# Mutating a minibinder against cobalt-precorrin 5A hydrolase

The target was cobalt-precorrin 5A hydrolase from Burkholderiaceae, an enzyme of vitamin B12 biosynthesis. The sequence used may represent only one domain.

Target sequence: MKQFSIGIGCRQQVSAEAIEAAVLATLGKLGVQGANAFESIASISTIDSKAREPGLLTFCARHALMLHSFSREAIAACPGGMLRATASKAVQARFGVDGICEPCALLGAPGGSLVAGKTASPGVTVAIACLAEFCTQAPGARRLNPTTRT

Starting 91-residue minibinder: MNLKMVKKMFEKMEKELKKSFKETGDPYADIYINQFKQSYAQFLDWHKDGVSKKILIKFLRRVIDYWVAPFLPKRLVKKFYRILKKIENAN

Every structure and effect described here was computed by a predictive model, not measured.

The site centred on a target loop, Ala64 to Met66, and the strand following it, Leu67 to Phe70. From helix 2 of the starting binder, Gln35 and Gln42 hydrogen-bonded to the backbone of this stretch. From helix 3, Phe59, Val63 and Trp67 gathered around target Met66, Arg62 bonded to target backbone, and Lys58 formed a salt bridge with target Glu39. Each mutant was compared with the incumbent, the best design up to that point.

## W67L

W67L was predicted to bind far more tightly than the starting design and became the incumbent. In binder helix 3, tryptophan had touched target Met66 and His68, whereas leucine touched only Met66. The binder shifted, bringing its Tyr66 against target Met66 and taking its Gln35 off target Phe70. The bulky indole may have prevented a better seating that the smaller, still hydrophobic leucine allowed.

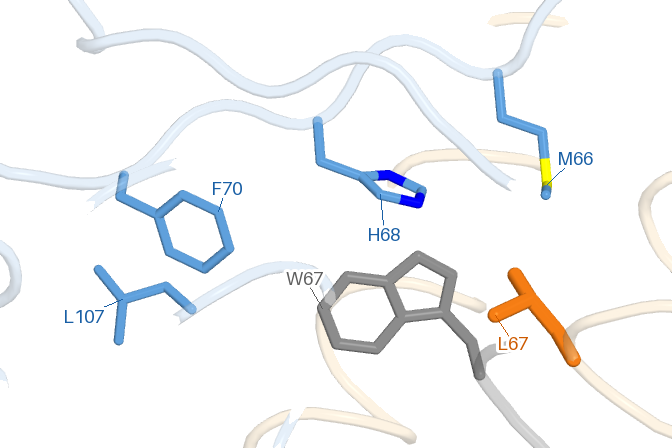
W67L is shown with the old side chain in gray, the new one in orange, and target Met66, His68, Phe70 and Leu107 in blue. These views use one predicted model apiece and draw its polar contacts as dashes; the description keeps to bonds found in a majority of the models.

## Y66V

Y66V, one residue along helix 3, was predicted to be beneficial and was carried forward. Tyrosine had hydrogen-bonded to target Gln3 and rested against Gln3, Ala42 and Met66. Valine kept the latter two and exchanged Gln3 for Lys2, while binder Arg62 gained packing against target Lys2, Leu65 and Met66. A closer fit nearby plausibly outweighed the lost hydrogen bond.

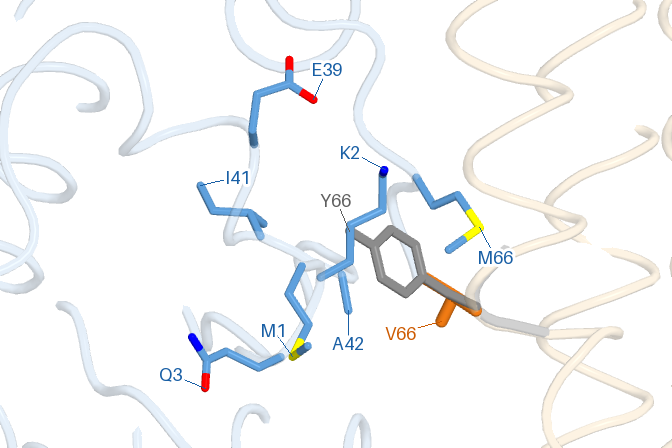
Y66V is shown beside target Lys2, Gln3, Ala42 and Met66.

## R62Y

By the model, R62Y was far less likely to bind, and it was discarded. Binder Arg62 had reached from helix 3 to hydrogen-bond with the backbone of target Ile41, His63 and Ala64, despite the nearby positive charge of target Lys2. The mutant could not be placed reliably on the target. Tyrosine's single hydroxyl probably could not replace arginine's several hydrogen-bond donors.

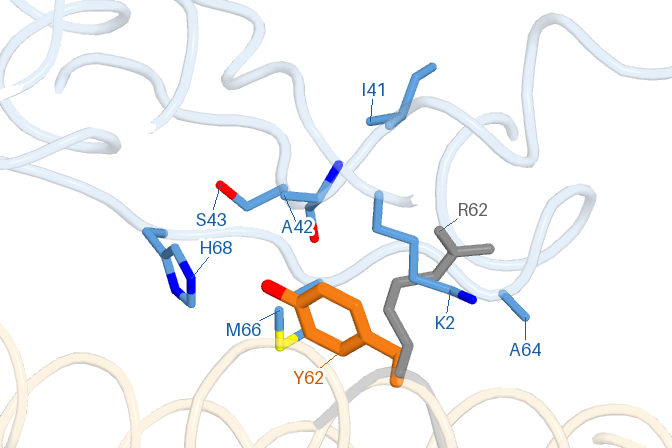
R62Y is laid onto the incumbent's pose, near target Lys2, Ile41, Ala64 and Met66.

## K58Y/F59Y

The helix 3 pair K58Y/F59Y was predicted to bind much worse, so the incumbent stood. Binder Lys58 had paired with target Glu39, and binder Phe59 had lain against target Ala64, Leu65 and Met66. No dependable complex emerged for the mutant. Losing the salt bridge or pushing a hydroxyl into a packed surface could each be costly, but their effects were not separated.

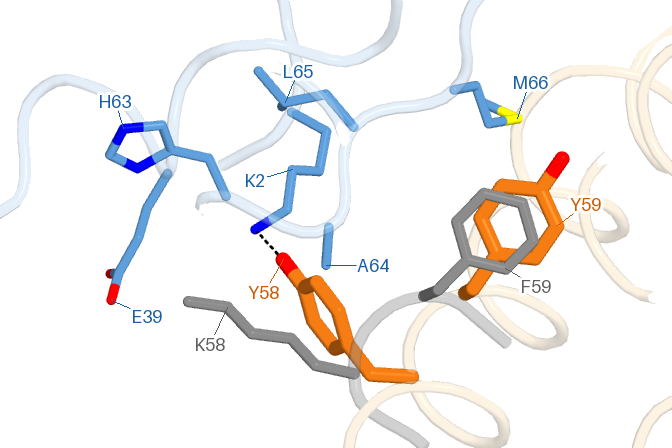
K58Y/F59Y is shown with target Glu39, Ala64, Leu65 and Met66.

## K12D

K12D was predicted to be neutral and was not kept. Neither lysine nor aspartate made a persistent target contact from this position in binder helix 1, which probably explains why even a charge reversal mattered so little.

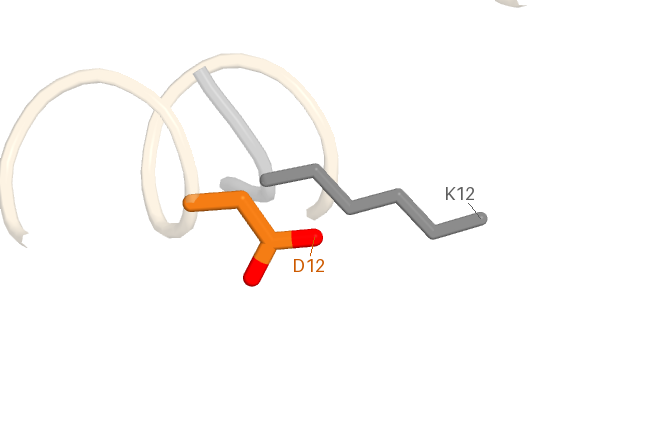
K12D is shown with no target residue near enough to draw.

## D26S/L67W

D26S/L67W was predicted to be strongly deleterious and was rejected. Binder Asp26, in a loop, had no lasting target partner, while binder Leu67 had touched target Met66. The mutant's placement was too uncertain to interpret. The earlier W67L comparison made the restored tryptophan the likelier cause, although the loop mutation may have contributed.

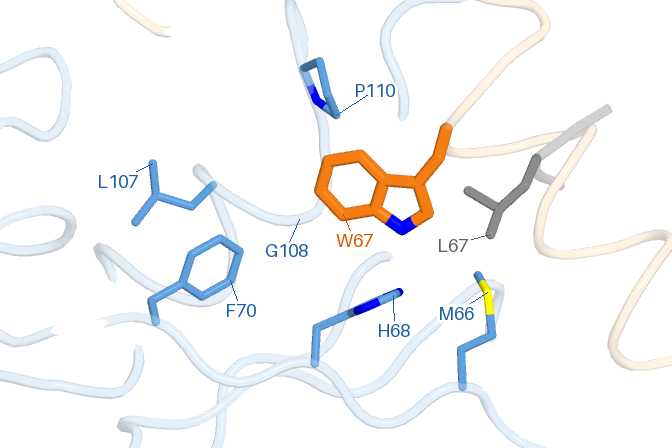
L67W is shown with target Met66, His68, Phe70 and Leu107.

## Y32R/W46M

Y32R/W46M, both in helix 2, was predicted to bind better and became the incumbent, retaining W67L/Y66V. Binder Tyr32 had rested on target Pro110, which arginine only grazed. Binder Trp46 had covered target Cys60, Ala61 and Ala64, of which methionine kept Ala61.

Between the mutated positions, binder Gln35 gained a backbone hydrogen bond to target His68, binder Gln38 met the same histidine, and binder Ser39 met target Met66. Binder Asp65 lost its packing against target Lys2. Shedding aromatic bulk may have let helix 2 settle, but neither mutation could be credited alone.

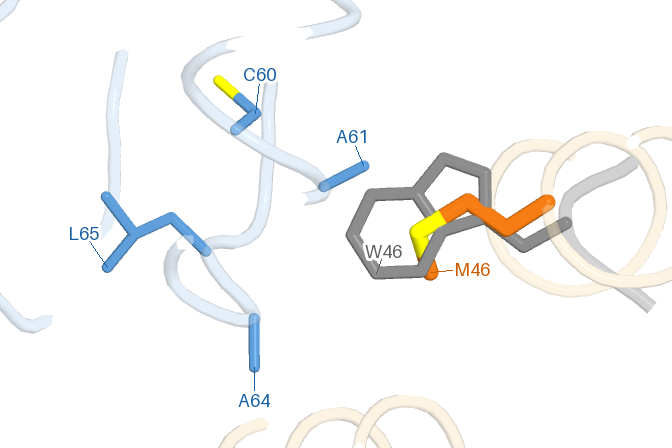
W46M is shown with target Cys60, Ala61, Ala64 and Leu65.

## K37R

With K37R, predicted binding was about the same, and the incumbent stayed. Although position 37 lay in binder helix 2, neither side chain engaged the target consistently, and the mutation preserved the positive charge.

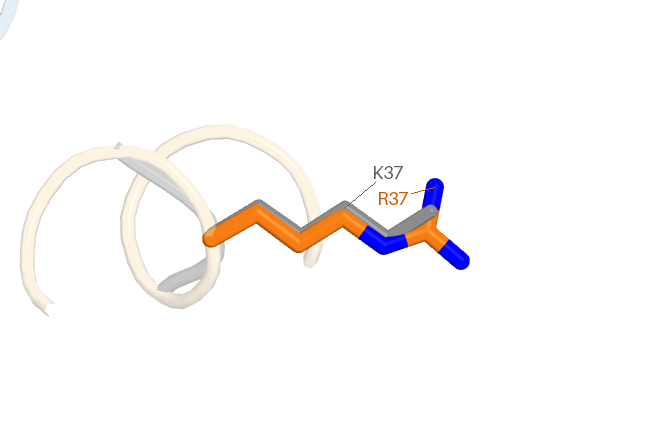
K37R is shown without target residues, none being close enough to draw.

## Y28N/I31M

Y28N/I31M was predicted to bind far more weakly and was dropped. In the incumbent, binder loop residue Tyr28 lay against target Pro110, Gly111 and Leu144, and Ile31 of helix 2 against target Phe70 and Pro110. Neither replacement held a stable contact. Binder Met46 gained target Leu57, Cys60 and Leu67, but binder Gln38 and Gln42 lost interactions. The original pair seemed to anchor this end of the interface, though their individual shares remained unknown.

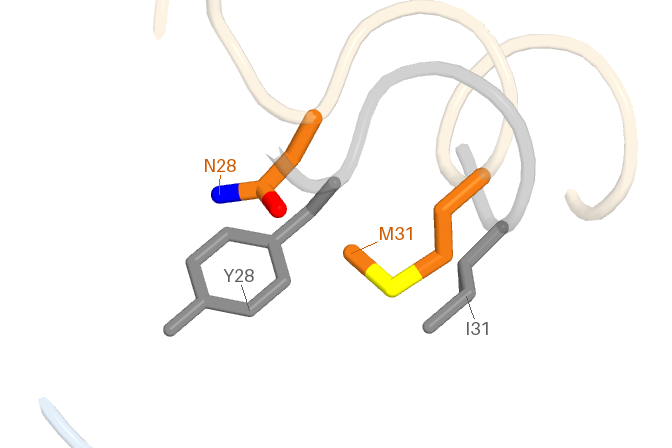
Y28N/I31M is shown with the old binder laid onto the new pose and no target residue close enough to draw.

## Q42M/P70I

The model made Q42M/P70I much less likely to bind, and it was set aside. Binder Gln42, in helix 2, had hydrogen-bonded to the backbone of target Leu65 and Leu67, whereas binder Pro70, in a loop, only brushed target Glu133. The mutant had no trustworthy bound arrangement. Methionine cannot reproduce an amide's hydrogen bonds, but replacing proline may also have loosened the loop.

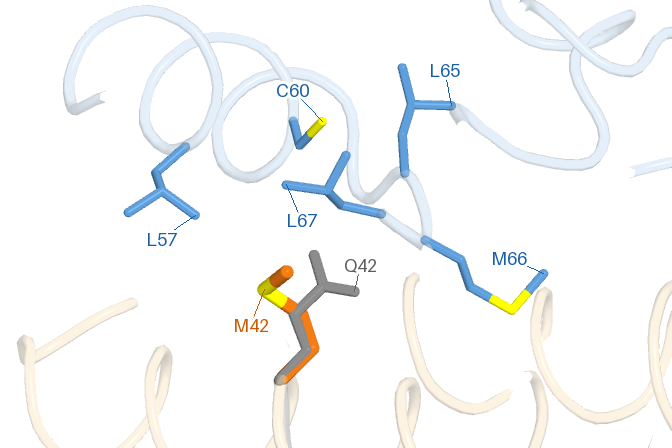
Q42M is laid onto the incumbent's pose, beside target Leu65, Met66 and Leu67.

## R62D

R62D was predicted to bind worse and was not adopted. Aspartate in binder helix 3 replaced a like-charge encounter with target Lys2 by a salt bridge. However, it gave up arginine's hydrogen bonds to the backbone of target Ile41 and Ala64, along with packing against Leu65 and Met66. Binder Asp65 also lost its own bridge to target Lys2. Arginine's reach and donors were apparently worth more than the new charge pair.

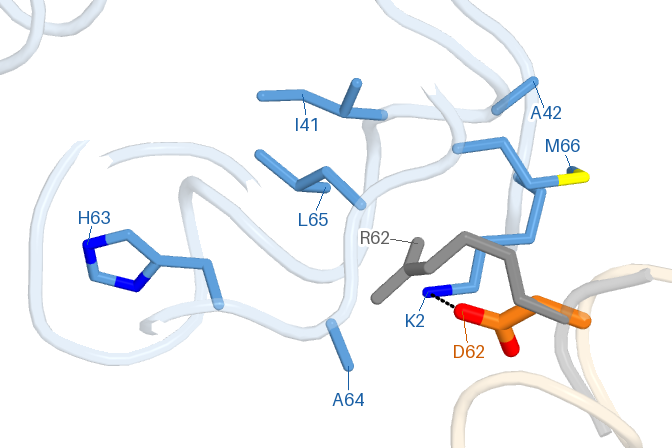
R62D is shown with target Lys2, Ile41, Ala64, Leu65 and Met66.

## Y28A/R62K

Y28A/R62K was predicted to be highly deleterious, leaving the incumbent in place. Alanine lost the packing of binder Tyr28 and merely skimmed target Pro146. Binder Lys62 kept a bond to the backbone of target Ile41 and added bonds to Gln3 and the Glu39 backbone, but let go of Ala64. The binder shifted, and its Gln35 and Gln42 lost hydrogen bonds to target His68 and Leu65, respectively. Either mutation could have driven this.

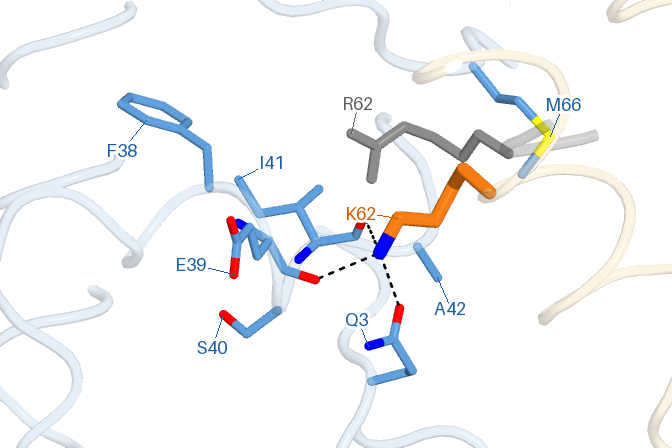
R62K is shown with target Gln3, Glu39, Ile41 and Ala42.

## I55L

I55L was predicted to bind far worse and was discarded. Binder Ile55, in helix 3, had sat against target Ala64, while leucine made only glancing contact with target Ala61, Arg62 and Ala64. The binder moved, and although its Met46 and Arg62 gained contacts, its Tyr28 left target Pro110 and Gly111 and its Gln35 lost the bond to target His68. Isoleucine branches closer to the backbone than leucine, and that shape may have helped set the binder's orientation.

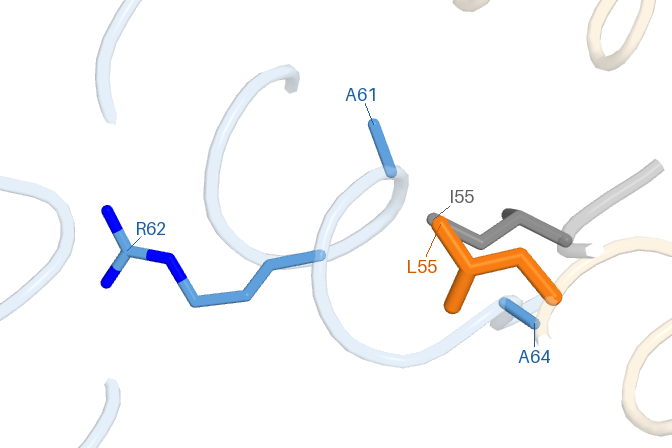
I55L is shown with target Ala61, Arg62 and Ala64.

## Q35M

The predicted effect of Q35M was neutral, so glutamine stayed. In binder helix 2, methionine spread over target His68, Phe70, Gly108 and Pro110, and binder Tyr28 gained a bond to the backbone of target Leu144. Meanwhile, target His68 lost its hydrogen bonds with binder positions 35 and 39 and its packing with binder Gln38. The gains and losses appeared to cancel.

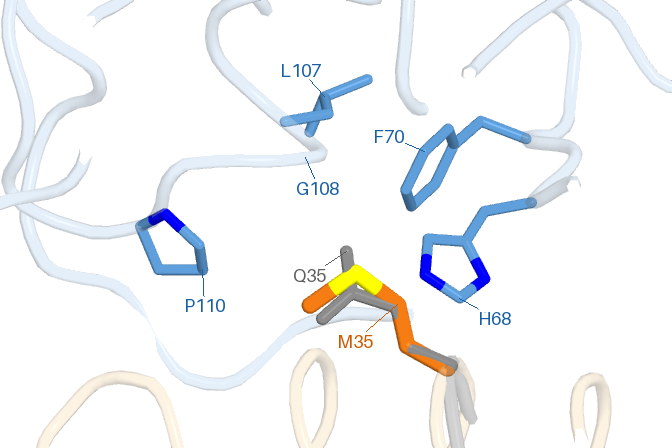
Q35M is shown with target His68, Phe70, Gly108 and Pro110.

## R32G/V51I

R32G/V51I was far less likely to bind, by the model, and was rejected. Binder Arg32 in helix 2 and Val51 in a loop had only lightly touched target Pro110 and Ala61, respectively, and the mutant could not be positioned with confidence. Those contacts did not explain the result. Glycine might have destabilised the helix, or isoleucine crowded the loop.

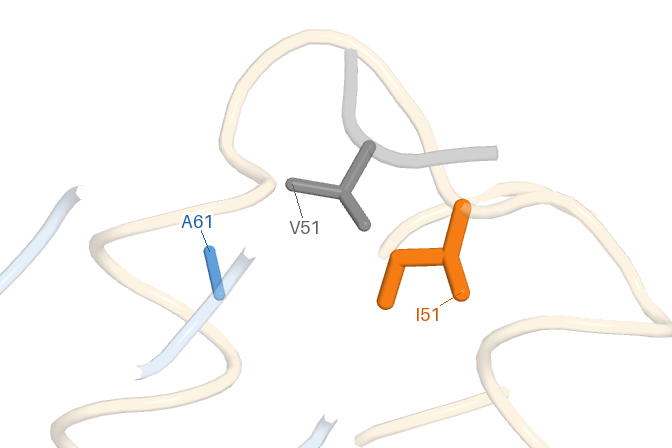
V51I is laid onto the incumbent's pose, next to target Ala61.

## R32F/R62F

R32F/R62F was predicted to bind much more weakly and was not retained. Binder Arg32 had been marginal at target Pro110, whereas binder Arg62 had bonded to the backbone of target Ile41 and Ala64. No reliable complex was obtained. Phenylalanine's side chain cannot make those bonds, and the outcome echoed R62Y, though a cost from R32F could not be excluded.

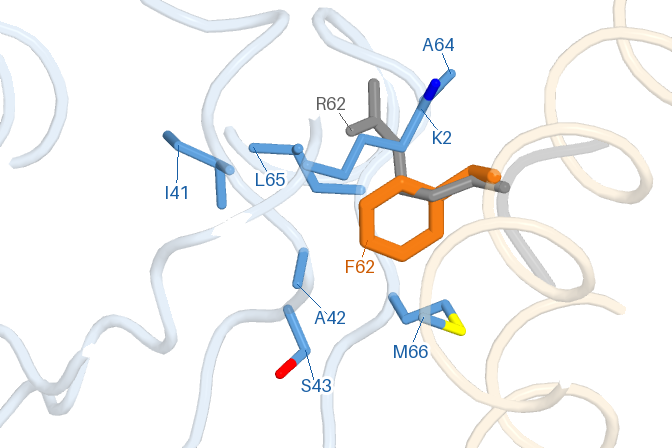
R62F is laid onto the incumbent's pose, near target Lys2, Ile41, Ala64 and Met66.

## The final design and what the target wants

The best design was the Y32R/W46M mutant, which carried Y32R/W46M/Y66V/W67L in all. It was predicted to bind far better than the start, with a confidently modelled interface.

Final sequence: MNLKMVKKMFEKMEKELKKSFKETGDPYADIRINQFKQSYAQFLDMHKDGVSKKILIKFLRRVIDVLVAPFLPKRLVKKFYRILKKIENAN

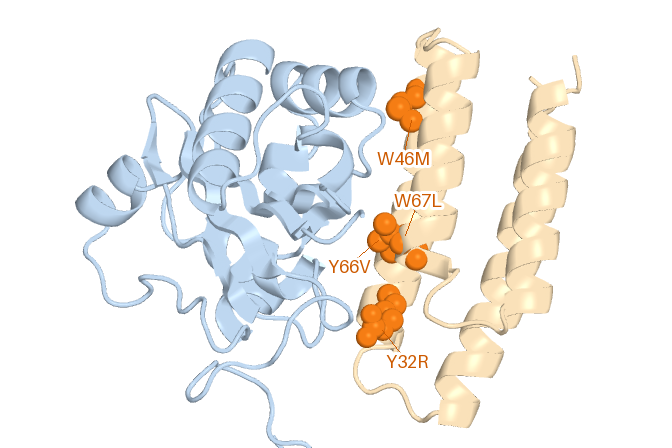
The whole final complex is shown with the target in pale blue, the binder in pale orange, and side chains that differ from the start as orange spheres.

The predictions favored a close hydrophobic fit around target Met66, supplied by binder Phe59, Val63, Val66 and Leu67. At binder positions 66 and 67, smaller aliphatic side chains were preferred to large aromatics, and at 55, facing target Ala64, isoleucine was preferred to leucine. Binder Arg32 and Met46 were favored as a pair.

The favored designs also hydrogen-bonded to the target's backbone, through arginine at binder position 62 and glutamine at 42. They kept binder Lys58 opposite target Glu39, and the aromatic Tyr28 and branched Ile31 against the patch around target Pro110. Of these five positions, only 62 was mutated alone, so the case for the others was less direct.

The predictions argued against an aromatic or acidic residue at binder position 62, against tryptophan at 67, and against assuming that a conservative swap at the interface is harmless. Neither a new salt bridge nor broader packing was enough to improve predicted binding when existing hydrogen bonds were lost in exchange.